User: The target is TrbA, a bacterial conjugal transfer protein. Its sequence: MIHEALRLIRVFHDLKQVELAEKLGVSKSHISEIEKGNKSPSLDLIQRYATEFKIPVSSIMFFAEELPNAKSGDKIRSKIAGKVIDILRFVERKADAEDAA

The starting nanobody, numbered sequentially rather than by an antibody scheme: QVQLVESGGGLVQAGGSLRLSCAASGSSLIPAVMGWYRQAPGKQRDFLAVILRNGSAIYADSVKGRFTISRDNAKNTAYLQMNSLKVEDTAVYYCAATYSYSLDFDYWGQGTQVTVSS

Modelled complex:
Amino acid sequence: MIHEALRLIRVFHDLKQVELAEKLGVSKSHISEIEKGNKSPSLDLIQRYATEFKIPVSSIMFFAEELPNAKSGDKIRSKIAGKVIDILRFVERKADAEDAA
Amino acid sequence: QVQLVESGGGLVQAGGSLRLSCAASGSSLIPAVMGWYRQAPGKQRDFLAVILRNGSAIYADSVKGRFTISRDNAKNTAYLQMNSLKVEDTAVYYCAATYSYSLDFDYWGQGTQVTVSS
Repeated sequence: MIHEALRLIRVFHDLKQVELAEKLGVSKSHISEIEKGNKSPSLDLIQRYATEFKIPVSSIMFFAEELPNAKSGDKIRSKIAGKVIDILRFVERKADAEDAA
Repeated sequence: QVQLVESGGGLVQAGGSLRLSCAASGSSLIPAVMGWYRQAPGKQRDFLAVILRNGSAIYADSVKGRFTISRDNAKNTAYLQMNSLKVEDTAVYYCAATYSYSLDFDYWGQGTQVTVSS
């Protein structure tokens, strides 16, 4: 689910909704409605997440599709999301280091 | 060989509604991403919406609130519900599909004309 993926990206980076809204140049209420699943995100907004967190748009899409739709507690989903986000960021850093070398 | 066939286009008065369909054939695999684009004469092709296999949707800001994308994976078909149509929505509407999560779509339909009259 795209709305849960975006929420978990924020939570993993230890950001409040208002802090993320400021970083992305949108209102806090816009972030809140998207994370609740009440509004679908625009492609422009997804690209802003990709730029801010250095996660390719395709990886955000993959995360949104493969994220389990479990009704279990948010802690289990946050742990899984954290490991996926760490892997995606590790791949990004390694690609940058190889280009710099 | 994957084929995409759009249908549902036509002439509609401003304020009206249309529902476009896009059927994918030629593969047993369900596309990871299906999307809708449009192109008015003399303009670049504009992104409208995409939908993931699980139903998650992403829209262009210009059509948010008026257009709704959906899909039926059993029929291998995507839909675009267009409400509150305006004359500026007049364009050829294209369906696109890919089996990756890249928005570099591999397959495109031939397009269907939508004309909105005042």

Where does it sit?

Advisor: On a mostly helical site. The nanobody's CDR2 meets target I2, the S40–S42 loop, hydrophobic L43, I46 and M61, and acidic E65. CDR3 reaches target L43, S58, M61, F62 and E65. All structures and binding outcomes here are computed, not measured.

User: What does Y59W do in the first trial?

Advisor: Binder Y59, in CDR2, rests against target S40 and forms backbone hydrogen bonds with P41 and L43. Predicted affinity is higher with tryptophan, and this becomes the baseline. W59 keeps those contacts, plausibly because backbone pairing needs no particular side chain, while binder I58 loses contact with target P41. The contacts don't explain the gain.

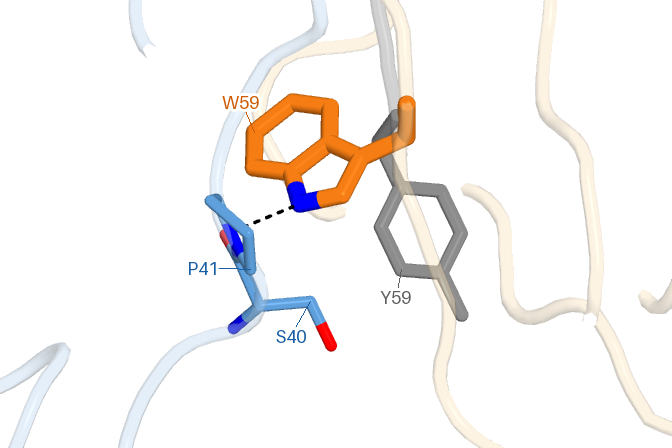
Y59W beside target S40 and P41, with the old side chain gray, the new one orange and target residues blue. Dashes in these pictures mark polar contacts in a single prediction; the text goes by what most predictions agree on, which may be fewer bonds.

User: And S28T+A32Y+W59Y?

Advisor: Binder S28 and A32, in CDR1, have no lasting target contact, while W59 lies along the target's S40 loop. The combination outperforms the baseline in silico and replaces it.

T28 stays off the target, Y32 grazes target E65, and the restored Y59 keeps the loop contacts. Binder L52 shifts from target M61 to E65, and binder R53 adds packing and a backbone hydrogen bond to E65. A closer fit around that glutamate may explain the gain, but no single mutation can be credited.

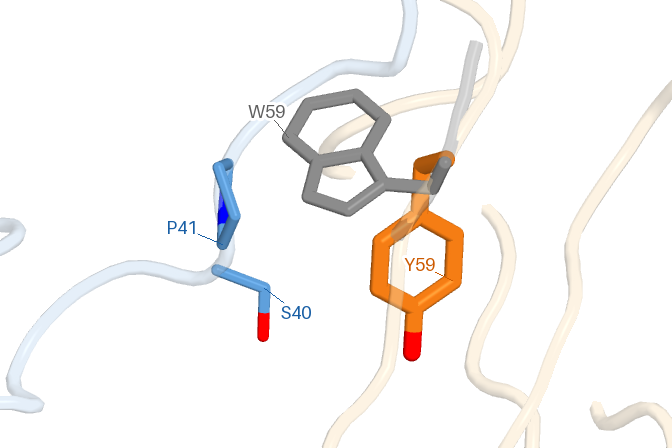
W59Y beside target S40 and P41.

User: What about R53F+I58W+Y101H?

Advisor: In CDR2, R53 forms salt bridges with target E65 and E66, and I58 sits against target L43, I46 and M61. In CDR3, Y101 covers target S58, M61, F62 and E65 and hydrogen-bonds to E66. Predicted binding is greatly reduced, so the baseline stays. No reliable pose emerges. Lost charge pairing or crowding by tryptophan could contribute.

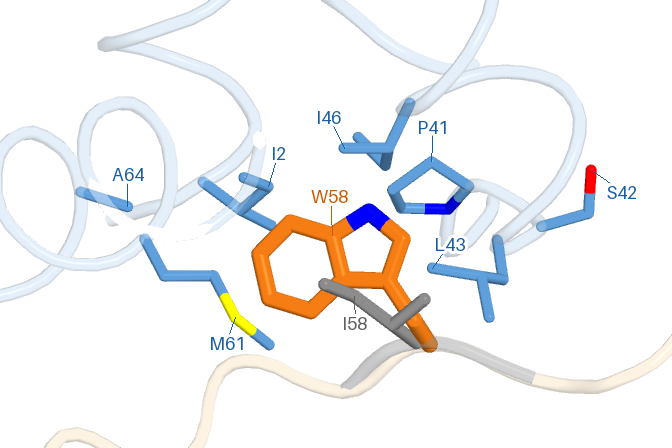
I58W overlaid on the baseline pose, near target L43, I46 and M61.

User: How does V50L+S56T+L103I fare?

Advisor: In CDR2, V50 brushes target M61, while S56 touches target I2 and hydrogen-bonds to its backbone. CDR3's L103 lies against target L43 and M61. Predicted affinity is far lower, with no dependable placement. These mutations are conservative, but extra bulk or altered branching may fit poorly here.

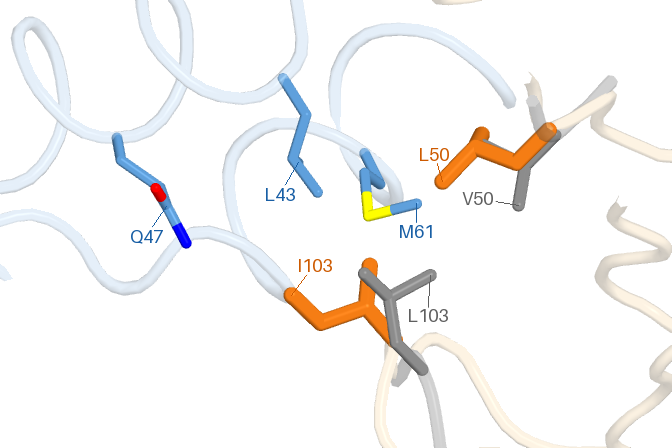
L103I and V50L near target L43, Q47 and M61.

User: What happens with L52P alone?

Advisor: Binder L52, in CDR2, leans on target E65. The variant underperforms badly in silico, and its pose is uncertain. Proline restricts the backbone and removes an amide hydrogen, so it may distort the loop that presents binder R53 and N54.

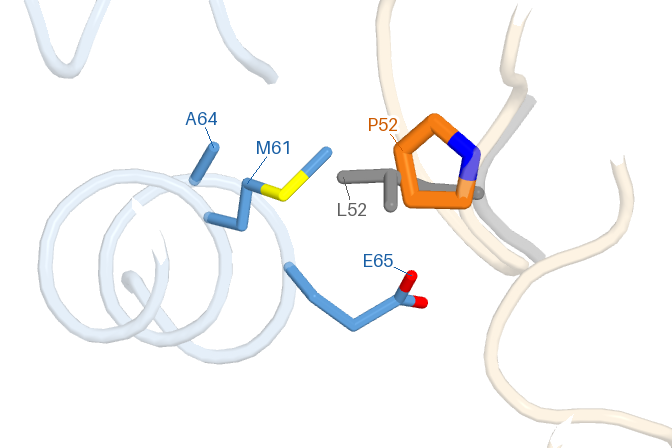
L52P overlaid on the baseline pose, near target M61, A64 and E65.

User: And R53N+S56T+Y101K?

Advisor: Binder R53 pairs with target E65 and E66, binder S56 bonds to target I2, and binder Y101 covers the target helix around F62. Predicted binding is sharply reduced, leaving no trustworthy pose. Asparagine cannot form salt bridges, and lysine, despite the nearby acids, may be a poor substitute for an aromatic ring.

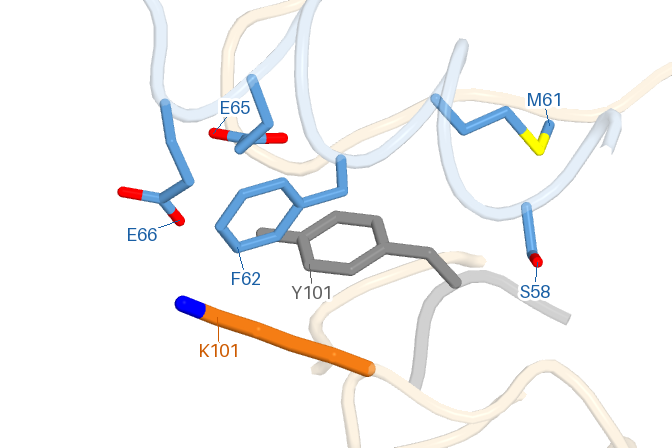
Y101K overlaid on the baseline pose, near target F62, E65 and E66.

User: What does L52F+R53P+Y101L give?

Advisor: The original binder residues all touch target E65, with R53 supplying a positive charge. Predicted affinity is much lower. The new contacts are unresolved, but proline removes that charge and may bend CDR2, while the other mutations could disturb packing.

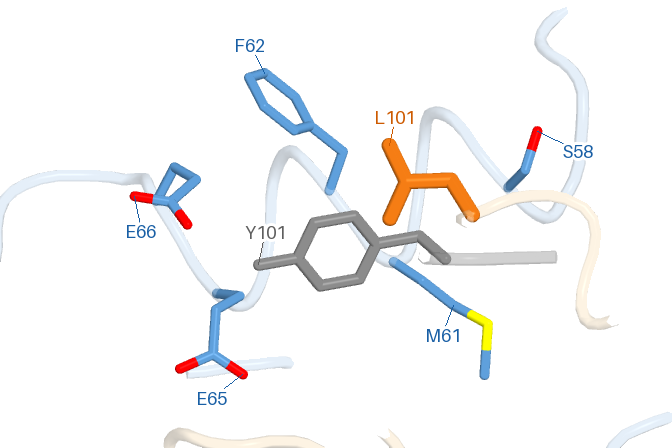
Y101L overlaid on the baseline pose, near target M61, F62 and E65.

User: How about N54Y+S56L+Y101M?

Advisor: CDR2's N54 touches target M1 and E65, and hydrogen-bonds to the A64 backbone and, through its own backbone, to E65. Binder S56 and Y101 bond to target I2 and E66, respectively. This trial underperforms by a wide margin in silico, without a credible pose. Larger residues at 54 and 56 may obstruct the close approach to the target backbone.

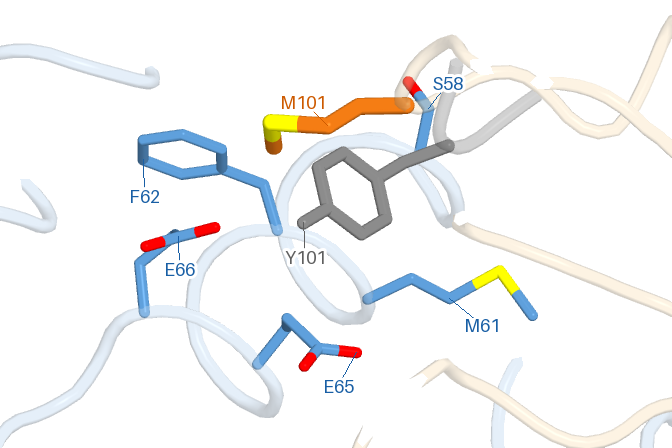
Y101M overlaid on the baseline pose, near target M61, F62 and E66.

User: And S56I+A57F+Y101R?

Advisor: Binder S56 bonds to target I2, its neighbor A57 skims target S40 and P41, and binder Y101 lies over target M61 and F62. Predicted binding is heavily reduced, and the binder cannot be placed reliably. Losing the serine hydroxyl, crowding the target loop or exchanging the ring for a charged chain could each matter.

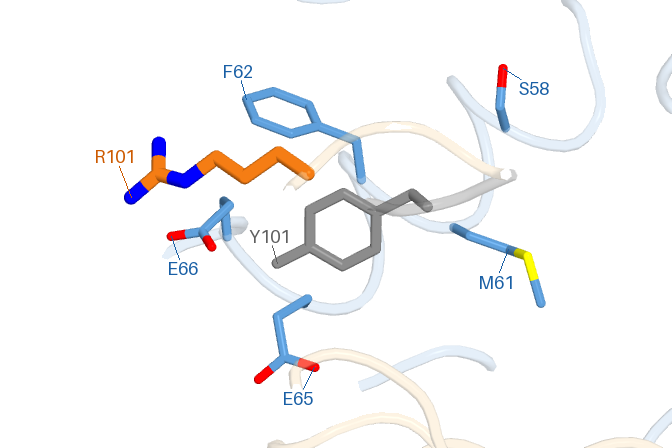
Y101R overlaid on the baseline pose, near target M61, F62 and E65.

User: What comes of Y32I+R53F+S56D?

Advisor: Binder Y32 lightly touches target E65, binder R53 pairs with E65 and E66, and binder S56 meets target I2. Predicted affinity is far lower, and no convincing pose results. Removing a positive charge while adding a negative one probably suits this acidic surface poorly.

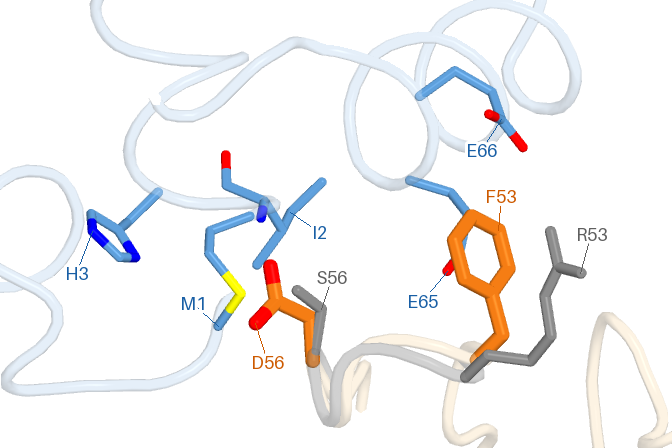
R53F and S56D overlaid on the baseline pose, near target I2, E65 and E66.

User: What about S56T by itself?

Advisor: Binder S56 nestles against target I2 and hydrogen-bonds to its backbone. With threonine, predicted binding is greatly reduced. T56 still touches I2, but the bond is gone. Binder N54 loses target M1, and binder Y59 loses its packing with target S40 and backbone bond with P41, although binder Y101 gains a hydrogen bond to target E65.

The added methyl seems to displace CDR2, so keeping a hydroxyl is not enough. This mutation may also have contributed to the losses in the earlier trials containing it.

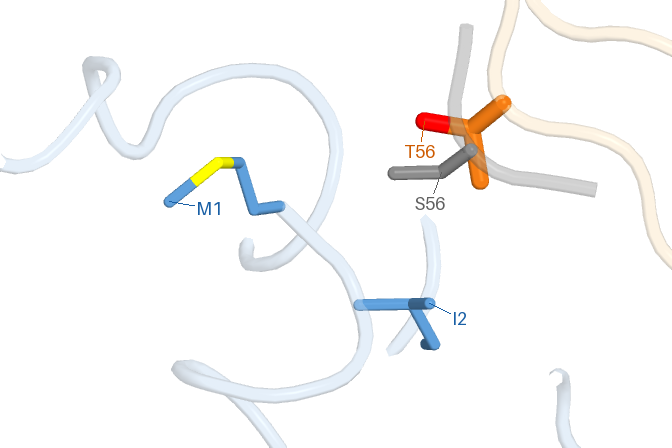
S56T beside target M1 and I2.

User: How does R53K+N54D+I58V do?

Advisor: Binder R53 pairs with the target glutamates, binder N54 bonds to target A64 and E65, and binder I58 covers target L43, I46 and M61. The variant strongly underperforms in silico.

K53 only grazes target E65, without salt bridges. D54 trades the bond to target A64 for one to the M1 backbone, and still bonds to E65 but brings a like charge close. V58 loses target M61 and picks up P41 and S42. Poorer charge matching is a plausible cause, though the effects aren't separable.

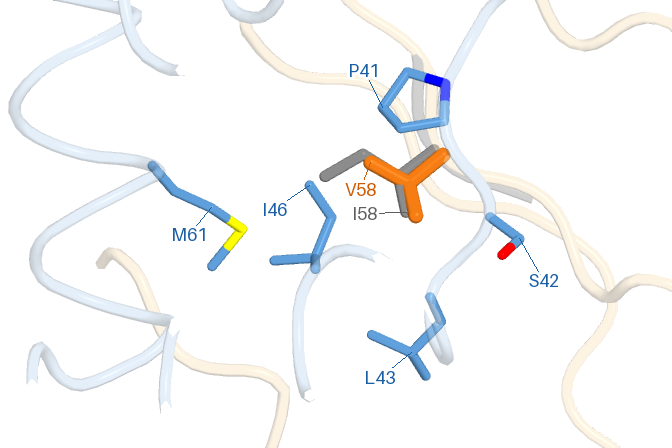
I58V among target P41, S42, L43, I46 and M61.

User: And N54Y+A57E+I58T?

Advisor: Binder N54 bonds to the target's A64 backbone, A57 sits at the edge of target S40 and P41, and I58 occupies the target's hydrophobic patch. Predicted affinity is much lower, with the binding geometry unsettled. Tyrosine may be too large at 54, and threonine too small and polar at 58.

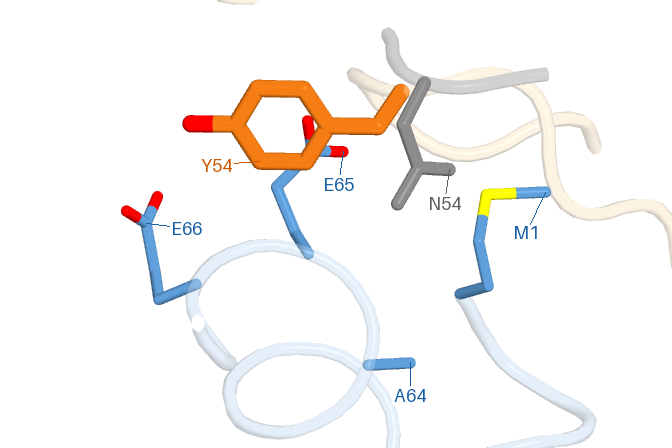
N54Y overlaid on the baseline pose, near target M1, A64 and E65.

User: What does R53Y+N54R+Y59V do?

Advisor: Binder R53 and N54 hold target E65, while binder Y59 follows the target's S40 loop. Predicted binding is severely reduced, and no clear pose emerges. Arginine at 54 may be unable to replace the salt bridges from 53, though the change at 59 could also be responsible.

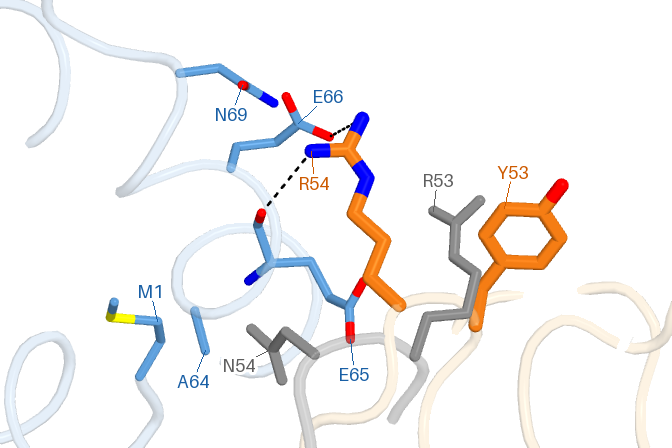
N54R and R53Y near target M1, A64, E65, E66 and N69.

User: How about N54I+S56P+Y101L?

Advisor: Binder N54, S56 and Y101 hydrogen-bond to target A64, I2 and E66, respectively. This combination has far lower predicted affinity and no reliable placement. None of the new side chains can form hydrogen bonds, which may account for the loss, and proline could also reshape CDR2.

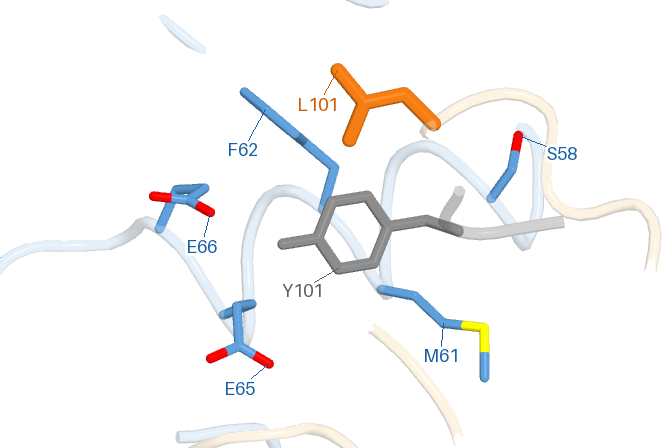
Y101L overlaid on the baseline pose, near target S58, F62 and E66.

User: And Y101S alone?

Advisor: Binder Y101 spans target S58, M61, F62 and E65 and bonds to E66. Serine underperforms greatly in silico. S101 retains only target M61 and F62. Binder R53 also loses its salt bridge with target E66, and binder N54 its backbone bond to target E65. The tyrosine therefore appears both to cover the helix and to support neighboring CDR2 contacts.

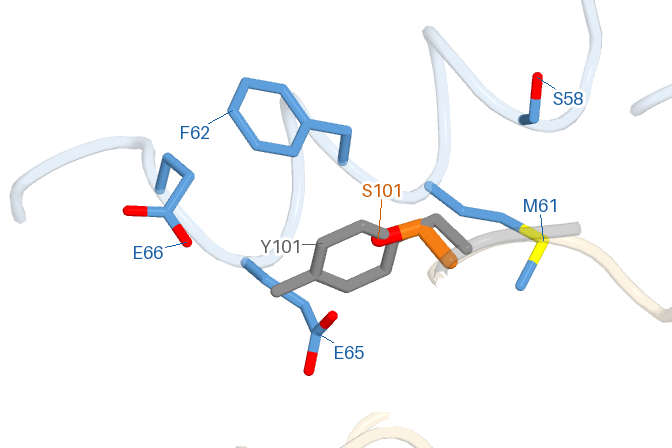
Y101S beside target S58, M61, F62, E65 and E66.

User: Which design is best overall?

Advisor: The baseline from the second trial, which differs from the start by S28T+A32Y. Its predicted affinity is far higher than the starting nanobody's, with moderate confidence in the modelled interface.

Its sequence: QVQLVESGGGLVQAGGSLRLSCAASGSTLIPYVMGWYRQAPGKQRDFLAVILRNGSAIYADSVKGRFTISRDNAKNTAYLQMNSLKVEDTAVYYCAATYSYSLDFDYWGQGTQVTVSS

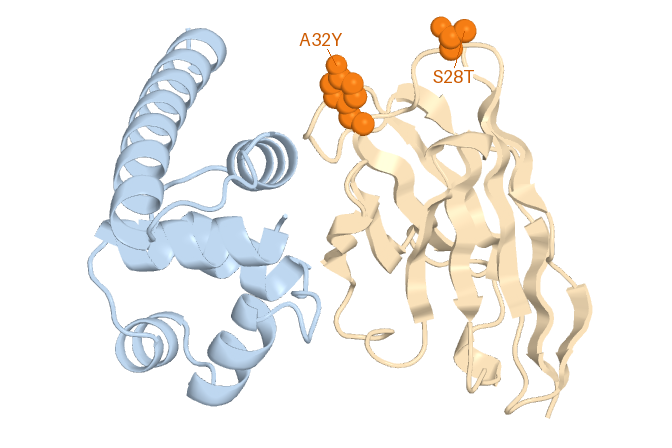
The final complex, with the target pale blue, the binder pale orange and the S28T+A32Y side chains as orange spheres.

User: What does this target want from a binder?

Advisor: The predictions favor an interface carried by CDR2 and Y101. The clearest evidence, from single mutations, supports a small serine at 56 against target I2, a tyrosine at 101 across the target helix, and leucine over proline at 52. Position 59 pairs with the target backbone and accepts tyrosine or tryptophan.

Combined mutations suggest keeping arginine at 53 for target E65 and E66, neutral asparagine at 54 for the target's A64 backbone, and hydrophobic I58 and L103 for target L43 and M61. In CDR1, T28 and Y32 are favored together. The predictions argue against proline in CDR2, extra bulk at 56, losing the tyrosine at 101 and, less certainly, negative charge near the target's glutamates.